The target is a bacterial protein containing a DUF4242 domain, and the sequence used here may be just one domain of it. The binding site centers on two loops, with the neighboring helices and a strand forming its edges.

Target sequence: MPKYLIARTVPPLTEEETAAAGKRSIAVCEEMGIKWIKSYYSAKDGKFYCEYEAPSVEAIYEHGRRAQLPVDSVSLISGEFDPSMFK

Starting binder, a 124-residue nanobody: QVKLEESGGGSVQTGGSLRLTCAASGRTSSIFAMGWFRQAPGKEREFVSGIYRRTGYTGYADSVKGRFTISRDNAKNTVDLQMNSLKPEDTAIYYCAASEGIPNLNAEEYYDYWGQGTQVTVSS

Here is the predicted structure of the unmutated complex.
Amino acid sequence: MPKYLIARTVPPLTEEETAAAGKRSIAVCEEMGIKWIKSYYSAKDGKFYCEYEAPSVEAIYEHGRRAQLPVDSVSLISGEFDPSMFK
Amino acid sequence: QVKLEESGGGSVQTGGSLRLTCAASGRTSSIFAMGWFRQAPGKEREFVSGIYRRTGYTGYADSVKGRFTISRDNAKNTVDLQMNSLKPEDTAIYYCAASEGIPNLNAEEYYDYWGQGTQVTVSS
């Protein structure tokens, strides 16, 4: 399946709110056959950046609606690079 | 579940003000965000303003920034929309909406609960 990077803008969240959001994401991922790989959080910027495998961009937006998680943008990841590839 | 009731709609002249109130009842502890949407005749429903209840963080449509102010009273489970400097283009049915999750405030598909709407009419 294609891999996507999702940007999300959130208000400040408590630990309880973050945990609840994560549980909703997992449940909807299982329901839709989406694989949640990793998320990065910037508290200062109020941003999550989430890495998913999904069948389409539309599936990512539907996951957001069902899990009730904001989606600012969805980018197809067509390449991944690390320093070892350039040595 | 959650029930939403709007009040405060009516008719005013251009330049006037109105204050809308949305009262939530039922399982209100589950509500994370509330917002206002509006629909003019023959047009799609559009976002007006939204607020995250616990933090008070807000969002506004560009067409209403500086003129409309959203506020909440969590003790009363209400959200108000103060509408100043009203224009004929603001004429619409105004709907209150609520979400239990963390929505994009401006995306109506994130809101599971909706009021029946209140008419706002702004005459020239």
């Amino acid at each position: 399946m294609p891999k996507y990077l999702i940007a999300r803008t959130v208000p400040p969240l408590t630990e309880e709110e973050t945990a609840a959001a994560g549980k909703r994401s997992i449940a909807v991922c299982e329901e839709m056959g989406i694989k949640w790989i990793k998320s990065y959080y910037s508290a200062k910027d109020g941003k999550f950046y989430c890495e998913y495998e999904a069948p389409s961009v539309e599936a990512i937006y539907e996951h957001g609606r069902r899990a009730q998680l904001p989606v600012d943008s969805v980018s197809l990841i067509s390449g991944e690079f690390d320093p070892s590839m350039f040595k | 579940q959650v029930k939403l009731e709007e009040s405060g709609g009516g008719s005013v002249q251009t330049g006037g003000s109105l204050r809308l109130t949305c009262a939530a009842s039922g399982r209100t502890s589950s509500i994370f965000a509330m917002g206002w949407f509006r629909q003019a005749p023959g047009k799609e429903r559009e976002f007006v303003s939204g607020i995250y209840r616990r933090t008070g963080y807000t969002g506004y449509a560009d067409s209403v920034k500086g003129r409309f102010t959203i506020s909440r009273d969590n003790a009363k489970n209400t959200v108000d929309l103060q509408m100043n400097s009203l224009k004929p283009e603001d004429t619409a049915i105004y709907y209150c909406a609520a979400s239990e999750g963390i929505p994009n405030l401006n995306a109506e598909e994130y809101y599971d609960y909706w009021g029946q709407g209140t008419q706002v009419t702004v005459s020239s």

Residues are numbered sequentially along each chain, without an antibody numbering scheme. Every structure and binding outcome here is computed, and none has been measured.

At the start, the nanobody's CDR1 and CDR2 loops meet the target's P11–T14 loop and nearby E17, while CDR3 lies mostly along the target's Q68–V71 loop. This design is our first lead, and each mutant is built on and compared with the current lead.

## Mutant 1: G101T/I102W

With G101T/I102W in CDR3, the binder is predicted to bind far more loosely. In the lead, both residues hydrogen-bond to target Q68 through their backbones, and I102 packs against target L13 and P70. The mutant has no reliable pose. Either replacement could crowd this close approach, so the lead stays.

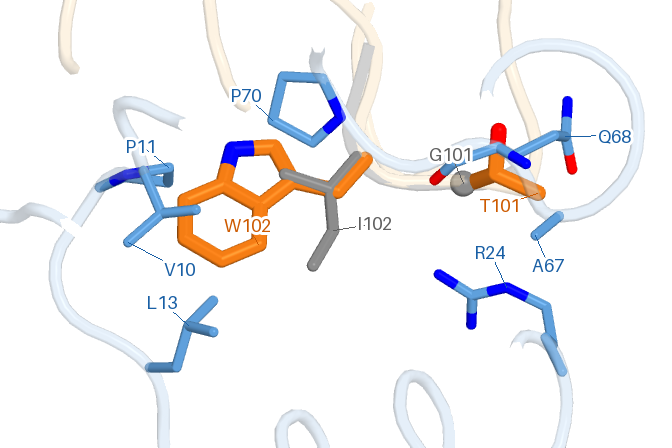
G101T/I102W overlaid on the earlier pose, with old side chains gray, new ones orange, and target residues including L13, Q68 and P70 blue. Each close-up shows one of several predicted models, with close polar atoms joined by dashes; the discussion ignores those that don't recur across predictions.

## Mutant 2: P103V

With P103V in place, the binder is expected to fall far short of the current lead. This CDR3 proline only grazes target P70, yet valine leaves no convincing complex. Proline restricts the backbone, so it may hold its neighbors in their binding shape.

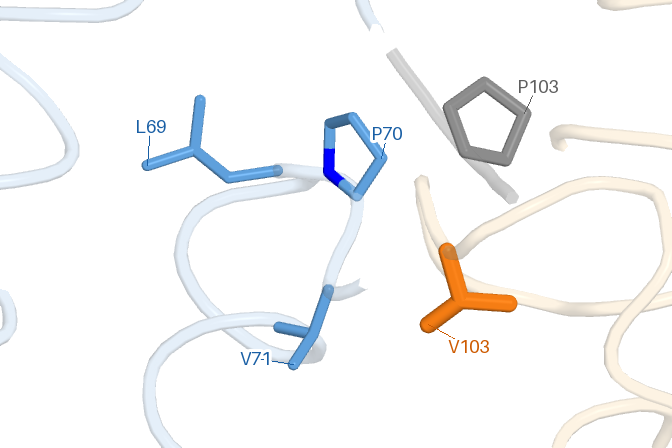
P103V beside target L69, P70 and V71.

## Mutant 3: N104W

N104W in CDR3 greatly weakens predicted binding. The asparagine rests on target P70 and hydrogen-bonds to target D72 and the V71 backbone. Tryptophan yields no dependable pose, probably because its large ring cannot reproduce that compact polar fit.

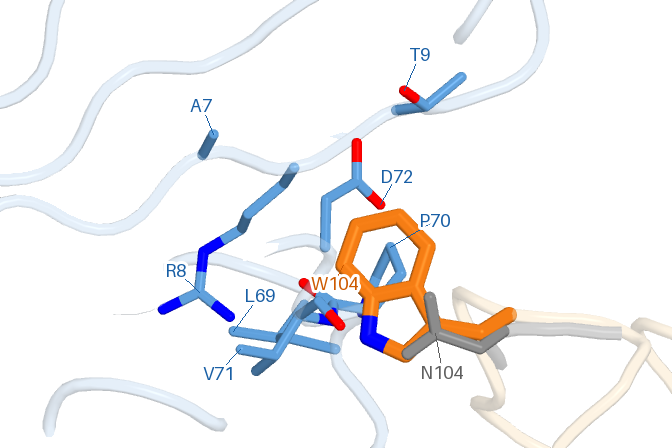
N104W overlaid on the earlier pose, near target P70, V71 and D72.

## Mutant 4: R54S

With R54S, computed binding comes out much weaker. From CDR2, the arginine forms a salt bridge with target E17 and a hydrogen bond to the target's P12 backbone. Serine has neither the charge nor the reach, which may explain why no clear pose emerges.

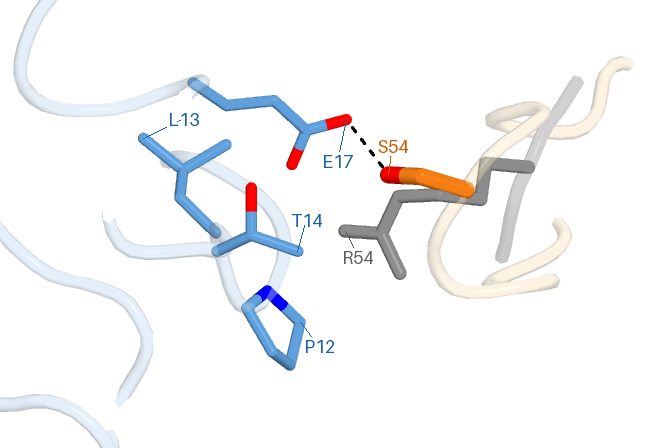
R54S near target P12 and E17.

## Mutant 5: R54Q

The R54Q variant reduces predicted binding sharply. Glutamine is longer than serine and can donate hydrogen bonds, but it also gives no reliable pose. A neutral polar group seems a poor substitute for arginine opposite target E17.

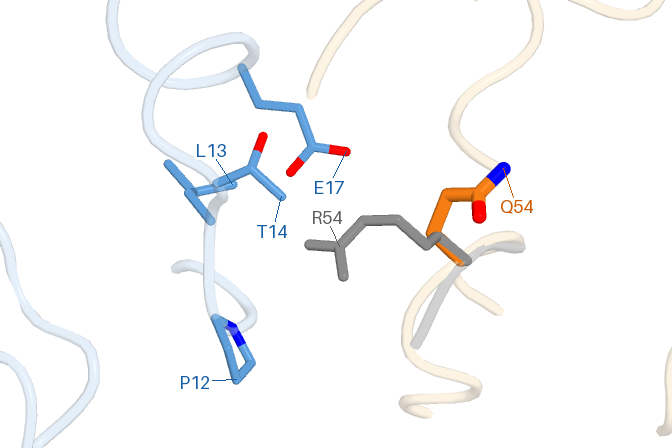
R54Q overlaid on the earlier pose, near target P12 and E17.

## Mutant 6: Y52N/I102E

With Y52N/I102E, the binder is modelled to hold the target far more loosely, with no settled pose. Y52 in CDR2 had packed against target P11, and I102 against target L13 and P70. Both replacements put polar groups against nonpolar surfaces, and either could be responsible.

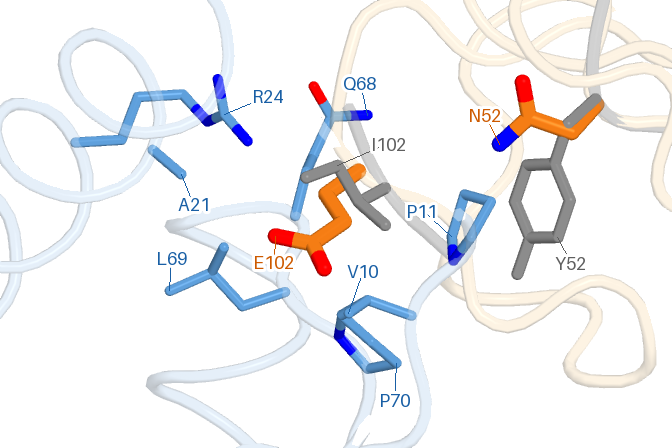
Y52N/I102E overlaid on the earlier pose, near target P11, Q68 and P70.

## Mutant 7: E109G

With E109G in CDR3, the binder is predicted to outbind the current lead. The glutamate had packed against target R65, whereas glycine makes no lasting contact, and the hydrogen bond from binder D112 to target Q68 disappears too. These losses don't explain the gain, though glycine may let the loop settle more comfortably. E109G is carried forward.

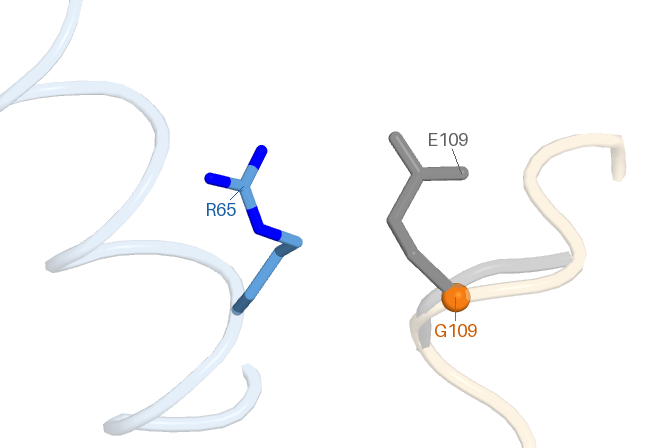
E109G beside target R65.

## Mutant 8: Y57Q/E100K

Y57Q/E100K strengthens predicted binding. In CDR2, Y57 had packed against target P12. Q57 sits against target P11 instead, and binder T55 joins it there. In CDR3, position 100 only brushes target Q68 as either glutamate or lysine. The contact changes are in CDR2, but the credit can't be divided, and both replacements enter the lead.

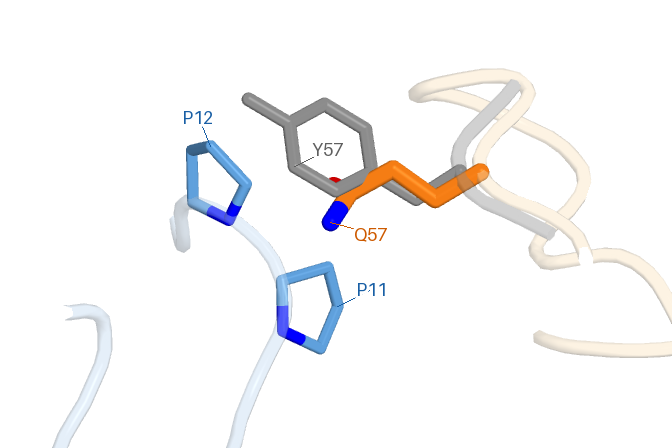
Y57Q beside target P11 and P12.

## Mutant 9: F32L/G109Q

With F32L/G109Q, modelled binding comes out far weaker, and no trustworthy pose remains. F32 in CDR1 had spread its ring over target P11, L13 and E17, while G109 had no lasting contact. Leucine may cover that patch poorly, or glutamine may undo glycine's benefit.

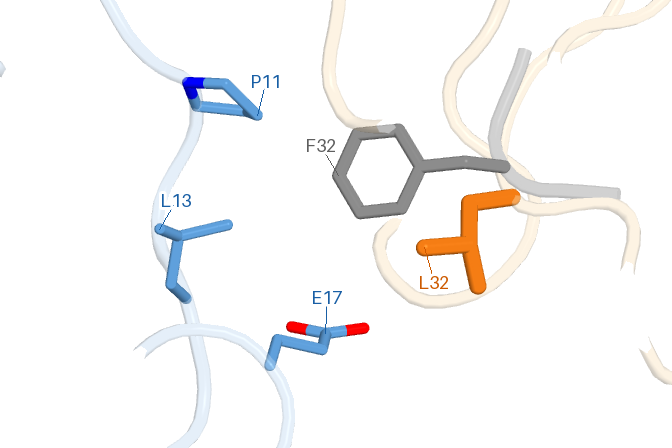
F32L near target P11, L13 and E17.

## Mutant 10: K100L

The K100L variant does essentially nothing to predicted binding. Leucine, like lysine, only skims target Q68, suggesting that a positive charge here was not needed for the earlier gain. The lead keeps K100.

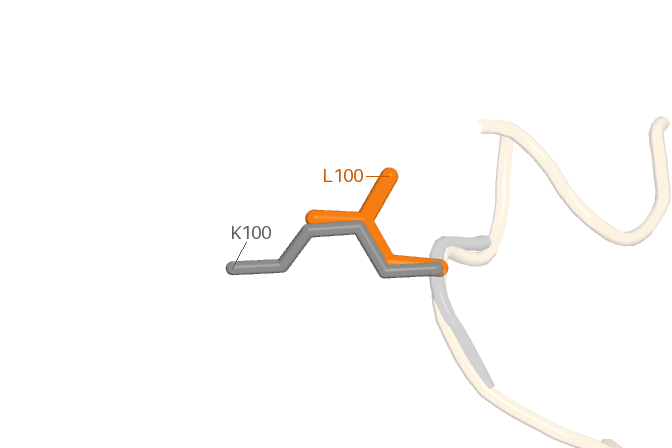
K100L, with no target residue close enough to be drawn.

## Mutant 11: T55V/L105F

With T55V/L105F, the binder is expected to bind far more tightly. T55 in CDR2 had packed against target P11, and V55 only lightly touches P11 and P12. Position 105 in CDR3 has no persistent target contact before or after.

The contacts don't account for so large a gain. Valine may suit the nonpolar prolines, or phenylalanine may brace CDR3, but neither is tested alone. The pair joins the lead.

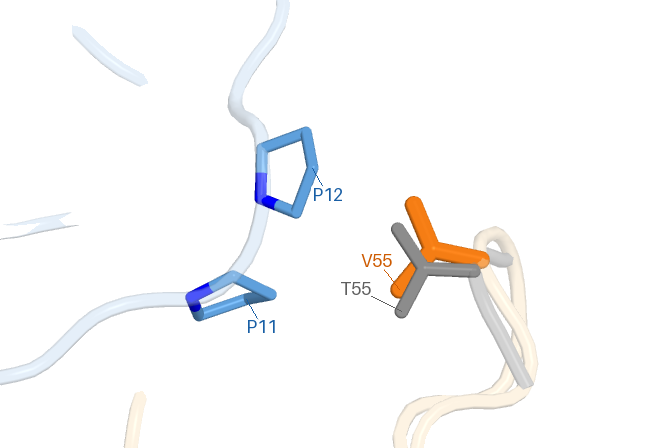
T55V beside target P11 and P12.

## Mutant 12: I102Y/G109Q

With I102Y/G109Q in place, the binder is predicted to underperform the current lead badly. I102 now nestles among target V10, L13 and P70, and G109 just grazes target R65. The mutant has no credible pose. Tyrosine may be too large, although G109Q, shared with mutant 9, could also be the cause.

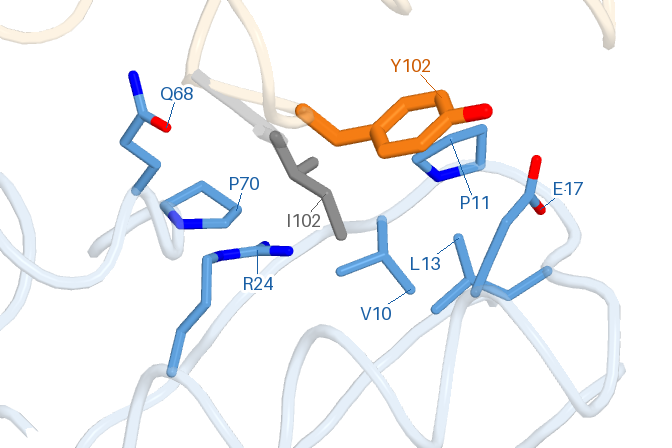
I102Y overlaid on the earlier pose, near target V10, L13 and P70.

## Mutant 13: R54K/N104T

R54K/N104T greatly weakens computed binding, although the complex still has a pose. T104 preserves the packing on target P70 and the hydrogen bond to the V71 backbone. K54 keeps the salt bridge with target E17 but loses the bond to the P12 backbone, and binder S99 loses its bond to target Q68.

Arginine's broad, forked tip may reach both partners in a way lysine cannot, though N104T could share the blame.

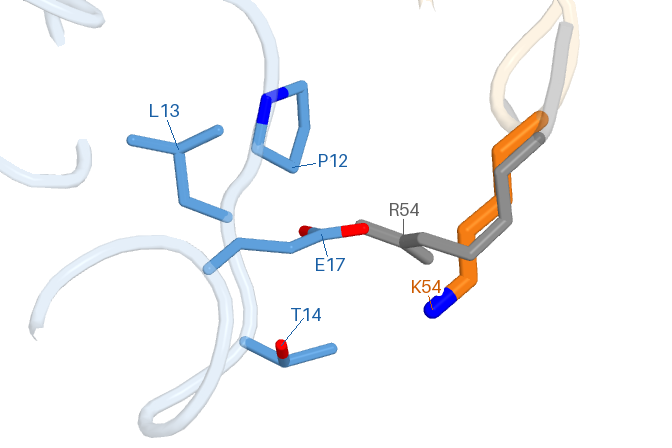
R54K near target P12 and E17.

## Mutant 14: R54D/Q57Y

With R54D/Q57Y, predicted binding comes out far weaker, with no clear pose. Aspartate puts a negative charge where arginine paired with target E17. Q57Y swaps the glutamine on target P11 back to the original tyrosine. Since earlier leads accommodated that tyrosine, the charge reversal is the likelier cause.

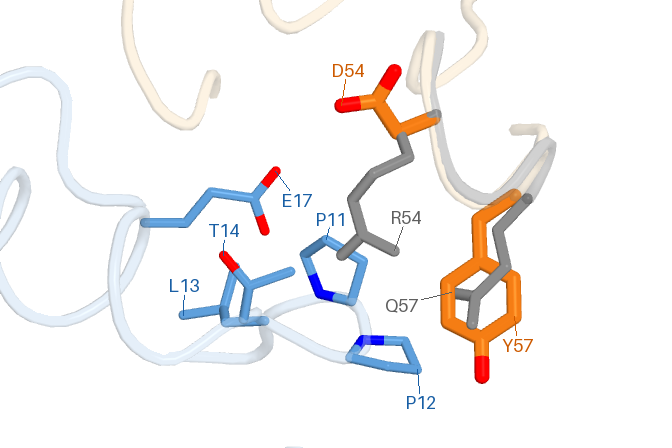
R54D/Q57Y overlaid on the earlier pose, near target P11, P12 and E17.

## Mutant 15: I102T/G109P

The I102T/G109P variant cuts expected binding severely and leaves no reliable pose. Threonine is branched like isoleucine but offers less nonpolar surface to target V10, L13 and P70. Proline stiffens the backbone near target R65, where glycine was flexible. Either could disrupt CDR3.

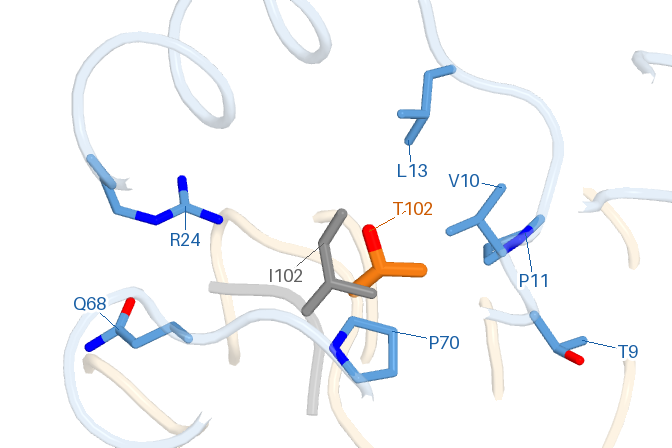
I102T near target V10, L13 and P70.

## Mutant 16: Y52E/Y110N

With Y52E/Y110N, the binder is predicted to bind far more loosely, and no convincing complex forms. Y52 had covered target P11. Y110 in CDR3 had lain across target G64, R65, Q68, L69 and P70, hydrogen-bonding to Q68 and the L69 backbone. Smaller polar residues probably cannot replace that aromatic surface, though the two losses can't be separated.

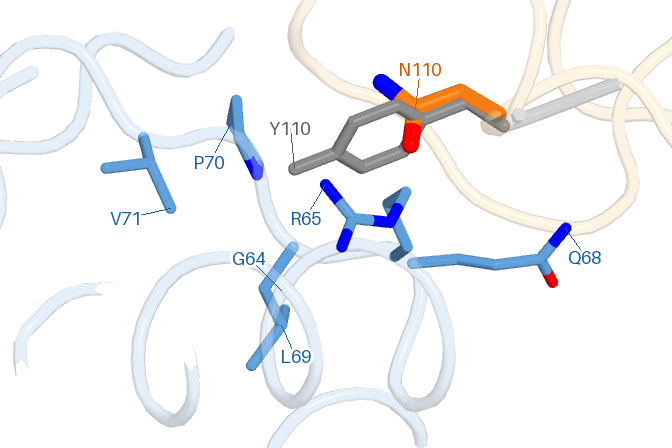
Y110N overlaid on the earlier pose, near target G64, R65 and Q68–V71.

## Mutant 17: I102L

With I102L in place, the binder is modelled to underperform the current lead. Leucine keeps the backbone hydrogen bond with target Q68 and the packing on L13 and P70, but trades V10 for P11. Binder F32 also loses its packing on target P11 and L13. The side chains differ only in branching, so shape appears to matter both here and for neighboring F32.

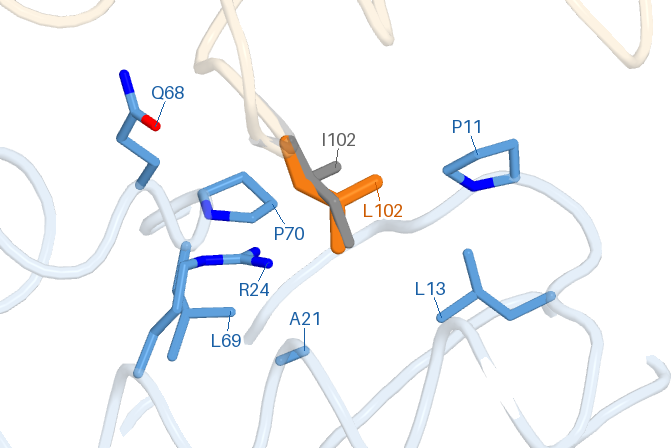
I102L near target P11, L13 and P70.

## Mutant 18: I102R

I102R weakens predicted binding drastically, leaving no dependable pose. It puts a long, charged side chain where isoleucine fitted among target V10, L13 and P70, probably a mismatch in both size and polarity.

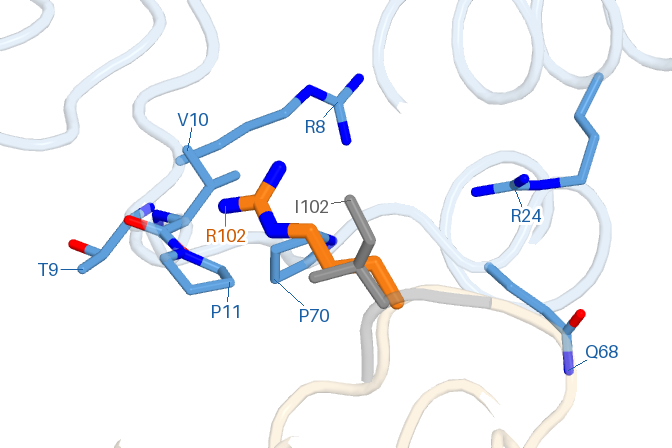
I102R overlaid on the earlier pose, near target V10, P11 and P70.

## What the target wants

The best design is mutant 11, which carries T55V/Y57Q/E100K/L105F/E109G. It is predicted to bind far better than the starting nanobody, with a confidently modelled interface.

Final sequence: QVKLEESGGGSVQTGGSLRLTCAASGRTSSIFAMGWFRQAPGKEREFVSGIYRRVGQTGYADSVKGRFTISRDNAKNTVDLQMNSLKPEDTAIYYCAASKGIPNFNAEGYYDYWGQGTQVTVSS

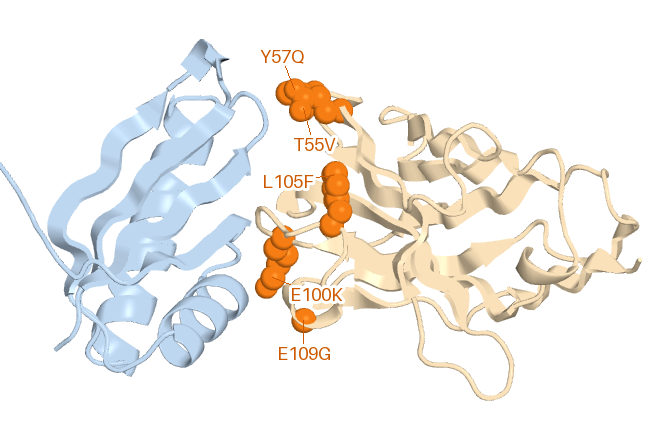
The final complex, with the target pale blue, the binder pale orange, and side chains that differ from the start as orange spheres.

The predictions favor keeping the central contacts. Binder position 54 wants arginine, which reaches both target E17 and the P12 backbone. Position 102 wants isoleucine, fitted against target V10, L13 and P70 with its backbone bonded to Q68. P103 appears to support that arrangement, and compact, polar N104 meets the target's V71 backbone.

Around these, the favored design keeps aromatic F32 and Y52 on target P11 and Y110 along the Q68–P70 stretch, although each was only replaced alongside another residue. Binder S99, D112 and the G101 backbone also hydrogen-bond to target Q68.

The predicted gains come from the margins: glycine at 109, Q57 together with K100, and V55 together with F105. Position 100 also accepts leucine. The predictions argue against neutral or acidic residues at 54, losing the proline at 103, tryptophan at 104, and bulky, polar or even differently branched side chains at 102.